Designing a nanobody against a TetR/AcrR family regulator

The site on this target, a TetR/AcrR family transcriptional regulator from Actinomycetes, posed a mixed chemical problem. A small nonpolar patch of glycine, proline and valine lay between helices bearing both acids and arginines, so a binder had to cover it while accommodating charges of either sign. All structures and effects on binding described here came from calculation rather than experiment.

Target sequence: MPTASPDARSTSDRGPGRPPVPLERIVSAALRIVDEEGAEALTLRSLAARLKGSTATLYRHFSDRAALIRAVVDQVFGEVELDETLLTQATWDVSLRHVAEAMFATLQAHRNVAPLLLADFPSGPHAVGLRERTLEVLQQRGFEPDEALLTYATLARHVLGFGMQVPRQASLAGPGGAASSVDPTTARGSTARPPGSIDLVEEFRYGLTLMIEGLSNRHESPRSNHDDQAL

Starting nanobody: EVQLVESGGGTVQPGGSLRLSCEVSGTFGFIHKMGWDRQAPGKQRELVATISDSGRTKYADSVKGRFAISRDKDKNTVYLEMNNLKPEDTAVYYCDVLTGSYNTGEFTDSWGQGTQVTVSS

Residues were numbered sequentially along each chain, not by an antibody scheme. In the starting nanobody's CDR1, F30 lay against target G124 and P125, H32 touched target V128, and both H32 and K33 bonded to target E132. In CDR2, R56 paired with target E136, close to the like charge of target R133. In CDR3, Y102 and N103 engaged the region around target R70, while F107 rested on target V128. Each round mutated the template, meaning the best design so far.

Round 1. K33Y was predicted to diminish binding. The lysine had formed a salt bridge with target E132, and the mutant could not be placed reliably. A neutral ring probably could not replace that charge pairing.

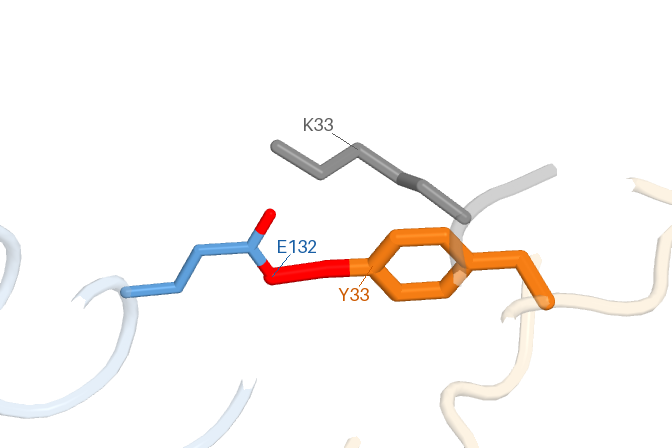
K33Y beside target E132, with the old side chain in gray, the new one in orange and target residues in blue. The close-ups each come from a single predicted structure, whose polar contacts are dashed; the text follows the consensus of the predictions, so the two can differ.

Round 2. D53N with T104N performed about as well as the template in silico and was not adopted. Binder D53 had only grazed target P125 and H126, and T104 had no stable partner, so there may have been little to lose. The mutant's placement was uncertain, however.

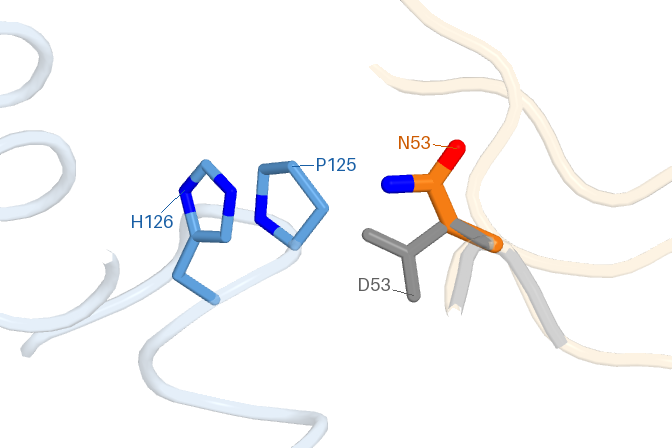
D53N near target P125 and H126, with the variant laid onto the earlier design's pose.

Round 3. D53L with Y102F was less likely to bind, by the model, and gave no dependable pose. Binder Y102 had nestled among target R70, A71, D74 and P125, hydrogen bonding to D74. Losing its hydroxyl was a plausible cost, although the leucine could also have contributed.

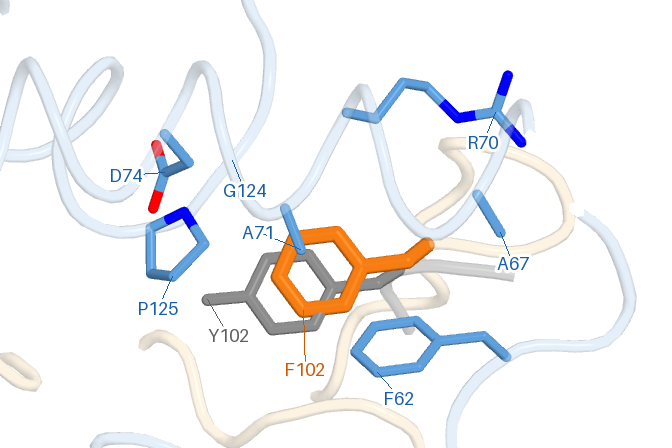
Y102F among target residues including R70, A71, D74 and P125.

Round 4. G100Y with F107Y far outperformed the template in silico and replaced it. Where glycine had made no lasting contact, Y100 covered target G124 and P125, a surface that suits a flat ring. Binder Y107 still touched target V128 and added hydrogen bonds to the backbone of target S123 and G124. Elsewhere, binder N103 gained a bond to the target H61 backbone, F30 moved from target G124 toward H126, and H32 lost its bond to target E132. This round could not separate the two mutations.

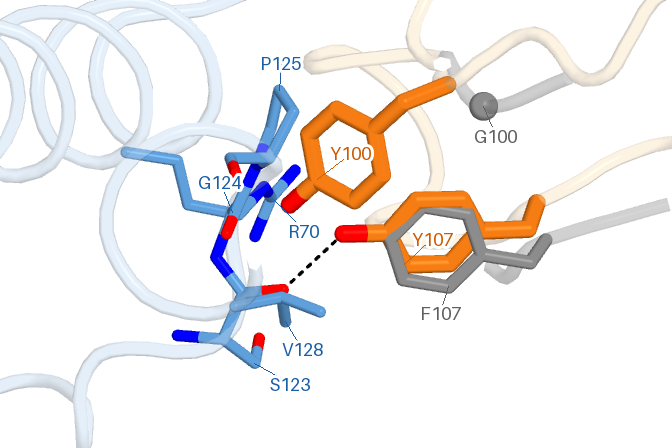
G100Y and F107Y with target R70, S123, G124, P125 and V128.

Round 5. F30I with T104P underperformed in silico. Binder F30 had leaned on target P125 and H126, whereas isoleucine met target L23 instead. The P104 backbone bonded to target R70, but the N103 backbone stopped doing so. Either the missing ring or the altered loop could have been responsible.

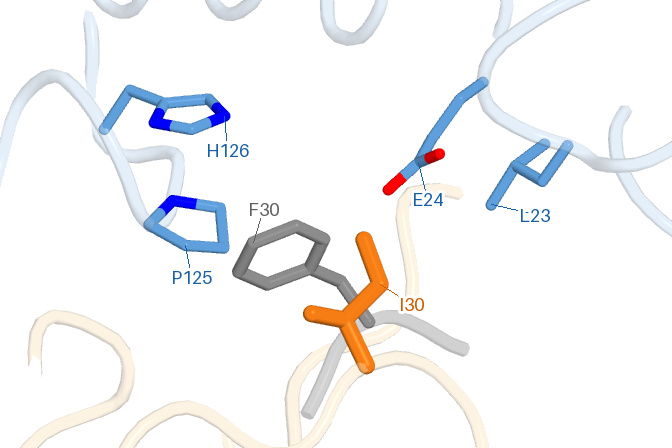
F30I with target L23, E24, P125 and H126.

Round 6. G29F with G105D was predicted to boost binding, and both entered the template. Binder F29 reached target L23, H61 and F62, a largely hydrophobic cluster that glycine had left unused. Binder G105 had only brushed target R70, while D105 settled against it and hydrogen bonded to target S123. The bond from binder H32 to target E132 also returned.

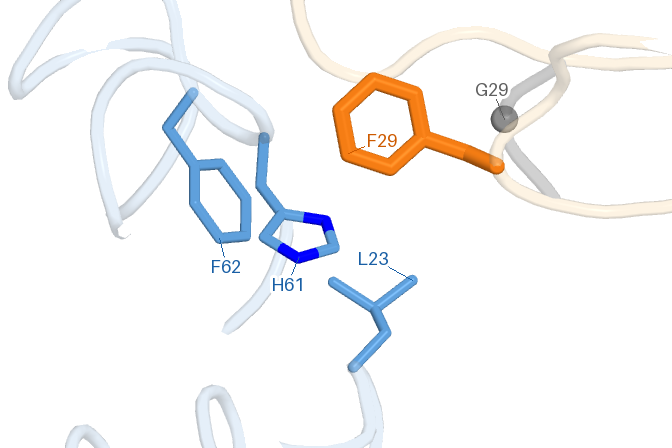
G29F beside target L23, H61 and F62.

Round 7. F30Y with Y107R was far less likely to bind, by the model, and no convincing pose emerged. Binder F30 had contacted target P125 and H126, and Y107 had bonded to the backbone of target S123 and G124. An added hydroxyl or charge may have been hard to bury there.

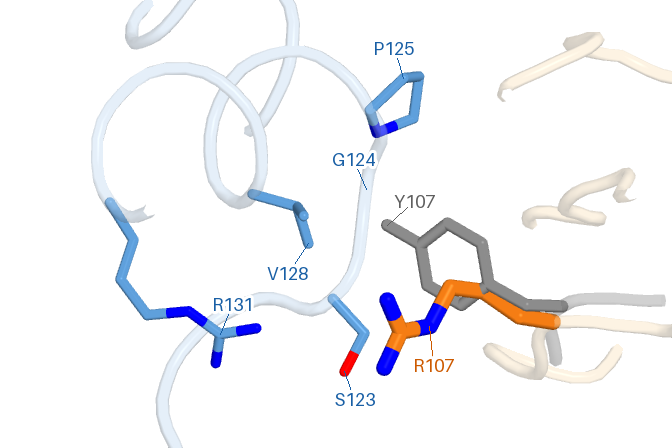
Y107R with target S123, G124, P125, V128 and R131.

Round 8. Y100V alone was predicted to diminish binding sharply. The tyrosine had covered target G124 and P125, and the mutant had no reliable placement. Short, branched valine probably could not span that surface.

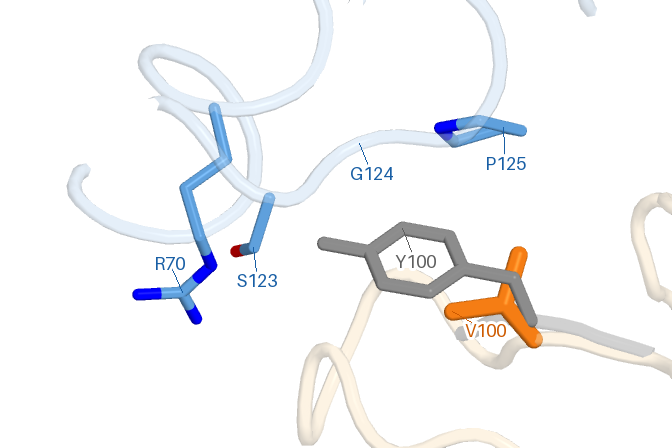
Y100V, laid onto the earlier design's pose, near target R70, S123, G124 and P125.

Round 9. R56K with D105E underperformed in silico. Binder R56 had bridged to target E84 and E136, but lysine held no steady contact despite having the same charge. Binder E105 formed a salt bridge with target R70 and gave up the bond to S123. The pose shifted, pulling binder H32 off target V128 and E132.

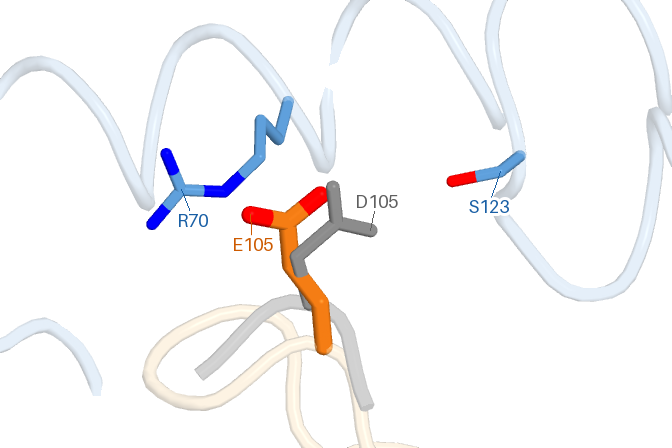
D105E beside target R70 and S123.

Round 10. R56Y with Y100K was much less likely to bind, by the model, and could not be positioned with confidence. The pair removed both the charge facing target E84 and E136 and the ring over target G124 and P125, so the loss may have been shared.

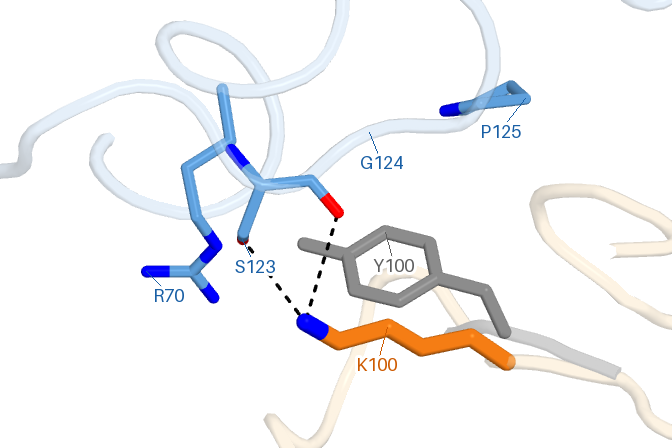
Y100K with target R70, S123, G124 and P125.

Round 11. Y100F with D105S was predicted to diminish binding. Phenylalanine preserved the contact with target G124 and P125, but serine scarcely reached target R70 and lacked the bond to S123. Binder F29 also left its cluster as F28 met target R60. The contacts pointed toward the serine without clearing Y100F.

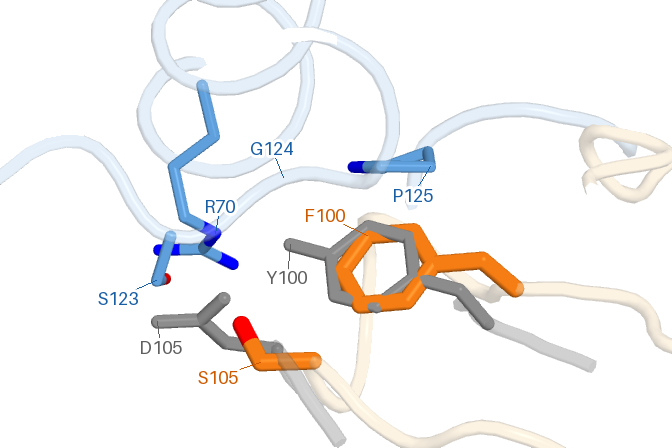
Y100F and D105S with target R70, S123, G124 and P125.

Round 12. D53N with D105G underperformed in silico. Binder position 53 still only skimmed target H126, while glycine gave up the aspartate's hold on target R70 and S123, which seemed the likelier cost. Binder R56 also lost its salt bridge to target E84.

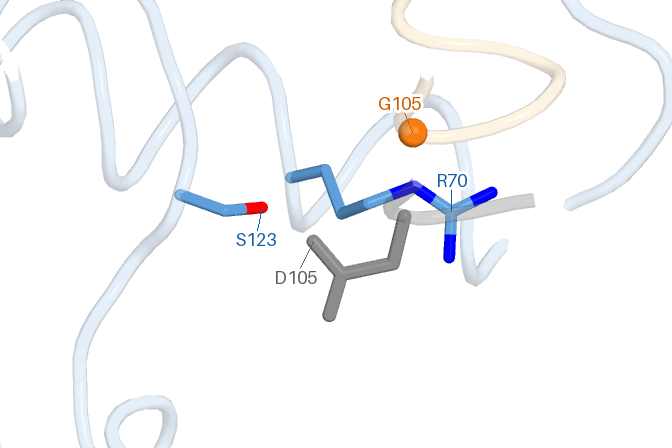
D105G beside target R70 and S123.

Round 13. N103S with Y107F left predicted binding about unchanged, and the template stayed. Serine kept the bonds to the backbone of target H61 and S63 but lost contact with F62 and R70. Binder F107 exchanged hydrogen bonds for nonpolar contact with target P125 and V128. In CDR1, F29 disengaged while F28 met target R60 and H61. Gains and losses may have cancelled.

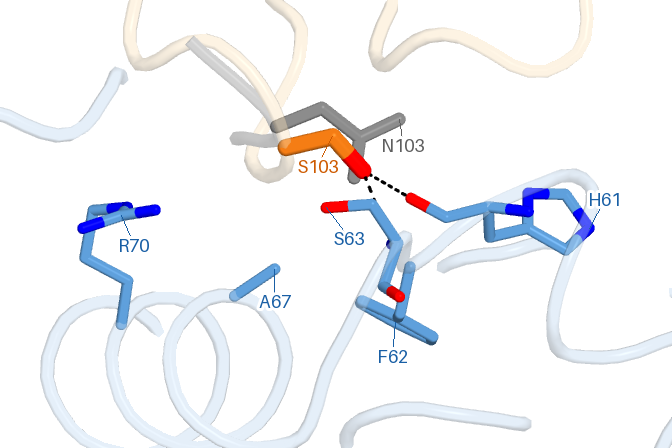
N103S among target H61, F62, S63, A67 and R70.

Round 14. D105T was less likely to bind, by the model. Threonine still lay against target R70 but offered neither a negative charge nor the bond to target S123, and binder H32 lost its bond to target E132. Simply touching the arginine was apparently not enough.

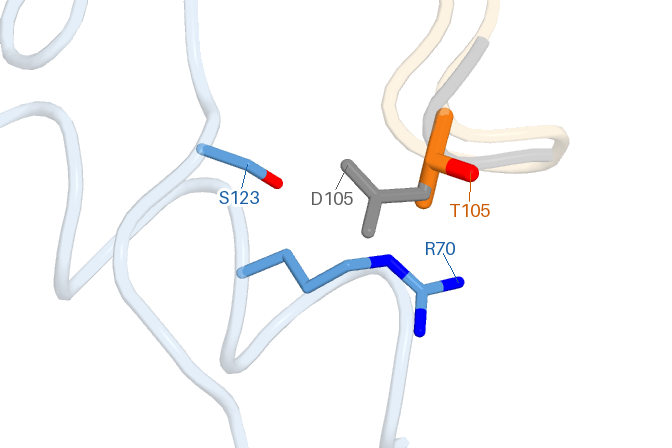
D105T beside target R70 and S123.

Round 15. D105E, this time alone, underperformed in silico. Glutamate again gained a salt bridge to target R70 and lost the bond to S123. The pose moved, and binder F29 came away from target L23, H61 and F62. Since the charge was unchanged, the extra length was the probable cause.

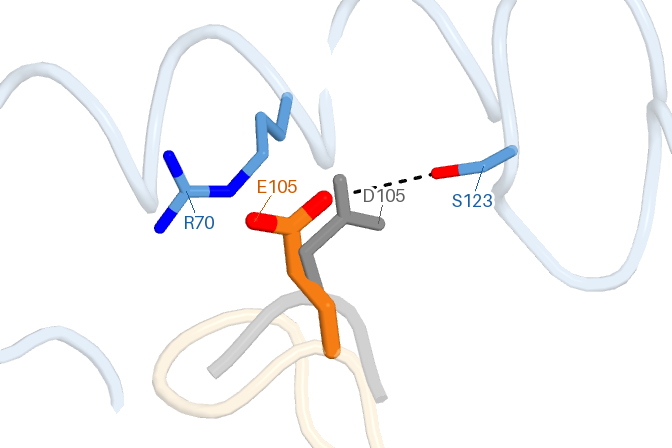
D105E with target R70 and S123.

Round 16. Y107F alone was predicted to boost binding and became the template. The restored phenylalanine traded bonds to the backbone of target S123 and G124 for a seat on P125 and V128, where nonpolar contact appeared to be worth more. This suggested that G100Y had driven the gain in round 4, and that N103S had offset a benefit in round 13.

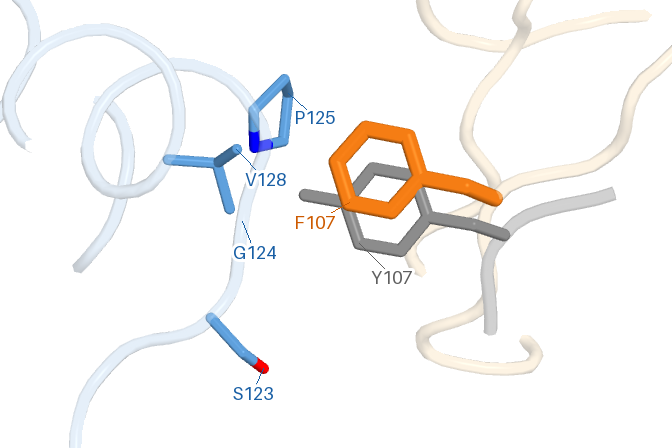
Y107F with target S123, G124, P125 and V128.

Round 17. F30P was predicted to diminish binding. Proline touched target L23 instead of P125 and H126, the pose shifted, and binder F29 lost target L23 and F62. As with isoleucine, removing the aromatic ring seemed to free CDR1 from the central patch.

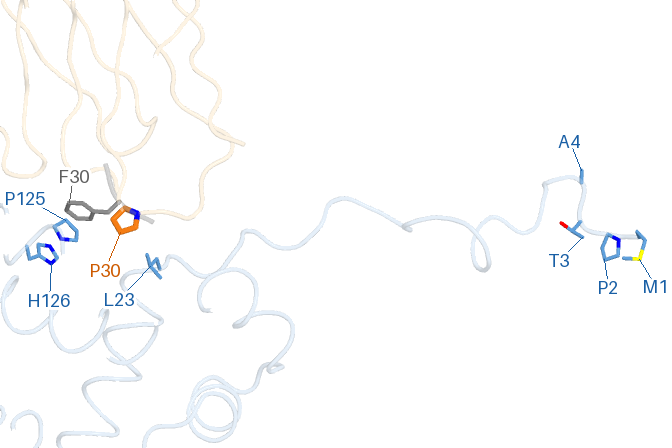
F30P with target residues including L23, P125 and H126.

The best design came from round 16 and carried G29F, G100Y and G105D. It far outperformed the starting nanobody in silico, and its interface was predicted with confidence.

Final nanobody: EVQLVESGGGTVQPGGSLRLSCEVSGTFFFIHKMGWDRQAPGKQRELVATISDSGRTKYADSVKGRFAISRDKDKNTVYLEMNNLKPEDTAVYYCDVLTYSYNTDEFTDSWGQGTQVTVSS

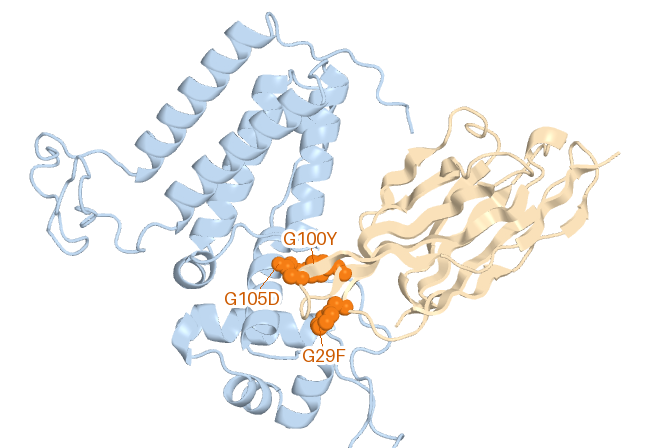
The final complex, with the target in pale blue, the binder in pale orange and side chains that differ from the start as orange spheres.

Overall, the predictions favored aromatic rings around target P125, supplied by binder F30, Y100, Y102 and F107, with F29 covering target L23, H61 and F62. Around that core they favored closely fitted polar partners: H32 and K33 for target E132, R56 for target E84 and E136, the Y102 hydroxyl for target D74, N103 for the backbone of target H61 and S63, and the short acid D105 for target R70 and S123. Single mutations argued against tyrosine at binder position 33 or 107, valine at 100, proline at 30, and a longer or neutral side chain at 105. Paired mutations argued, less directly, against replacing R56 or Y102 and against a positive charge at 100 or 107.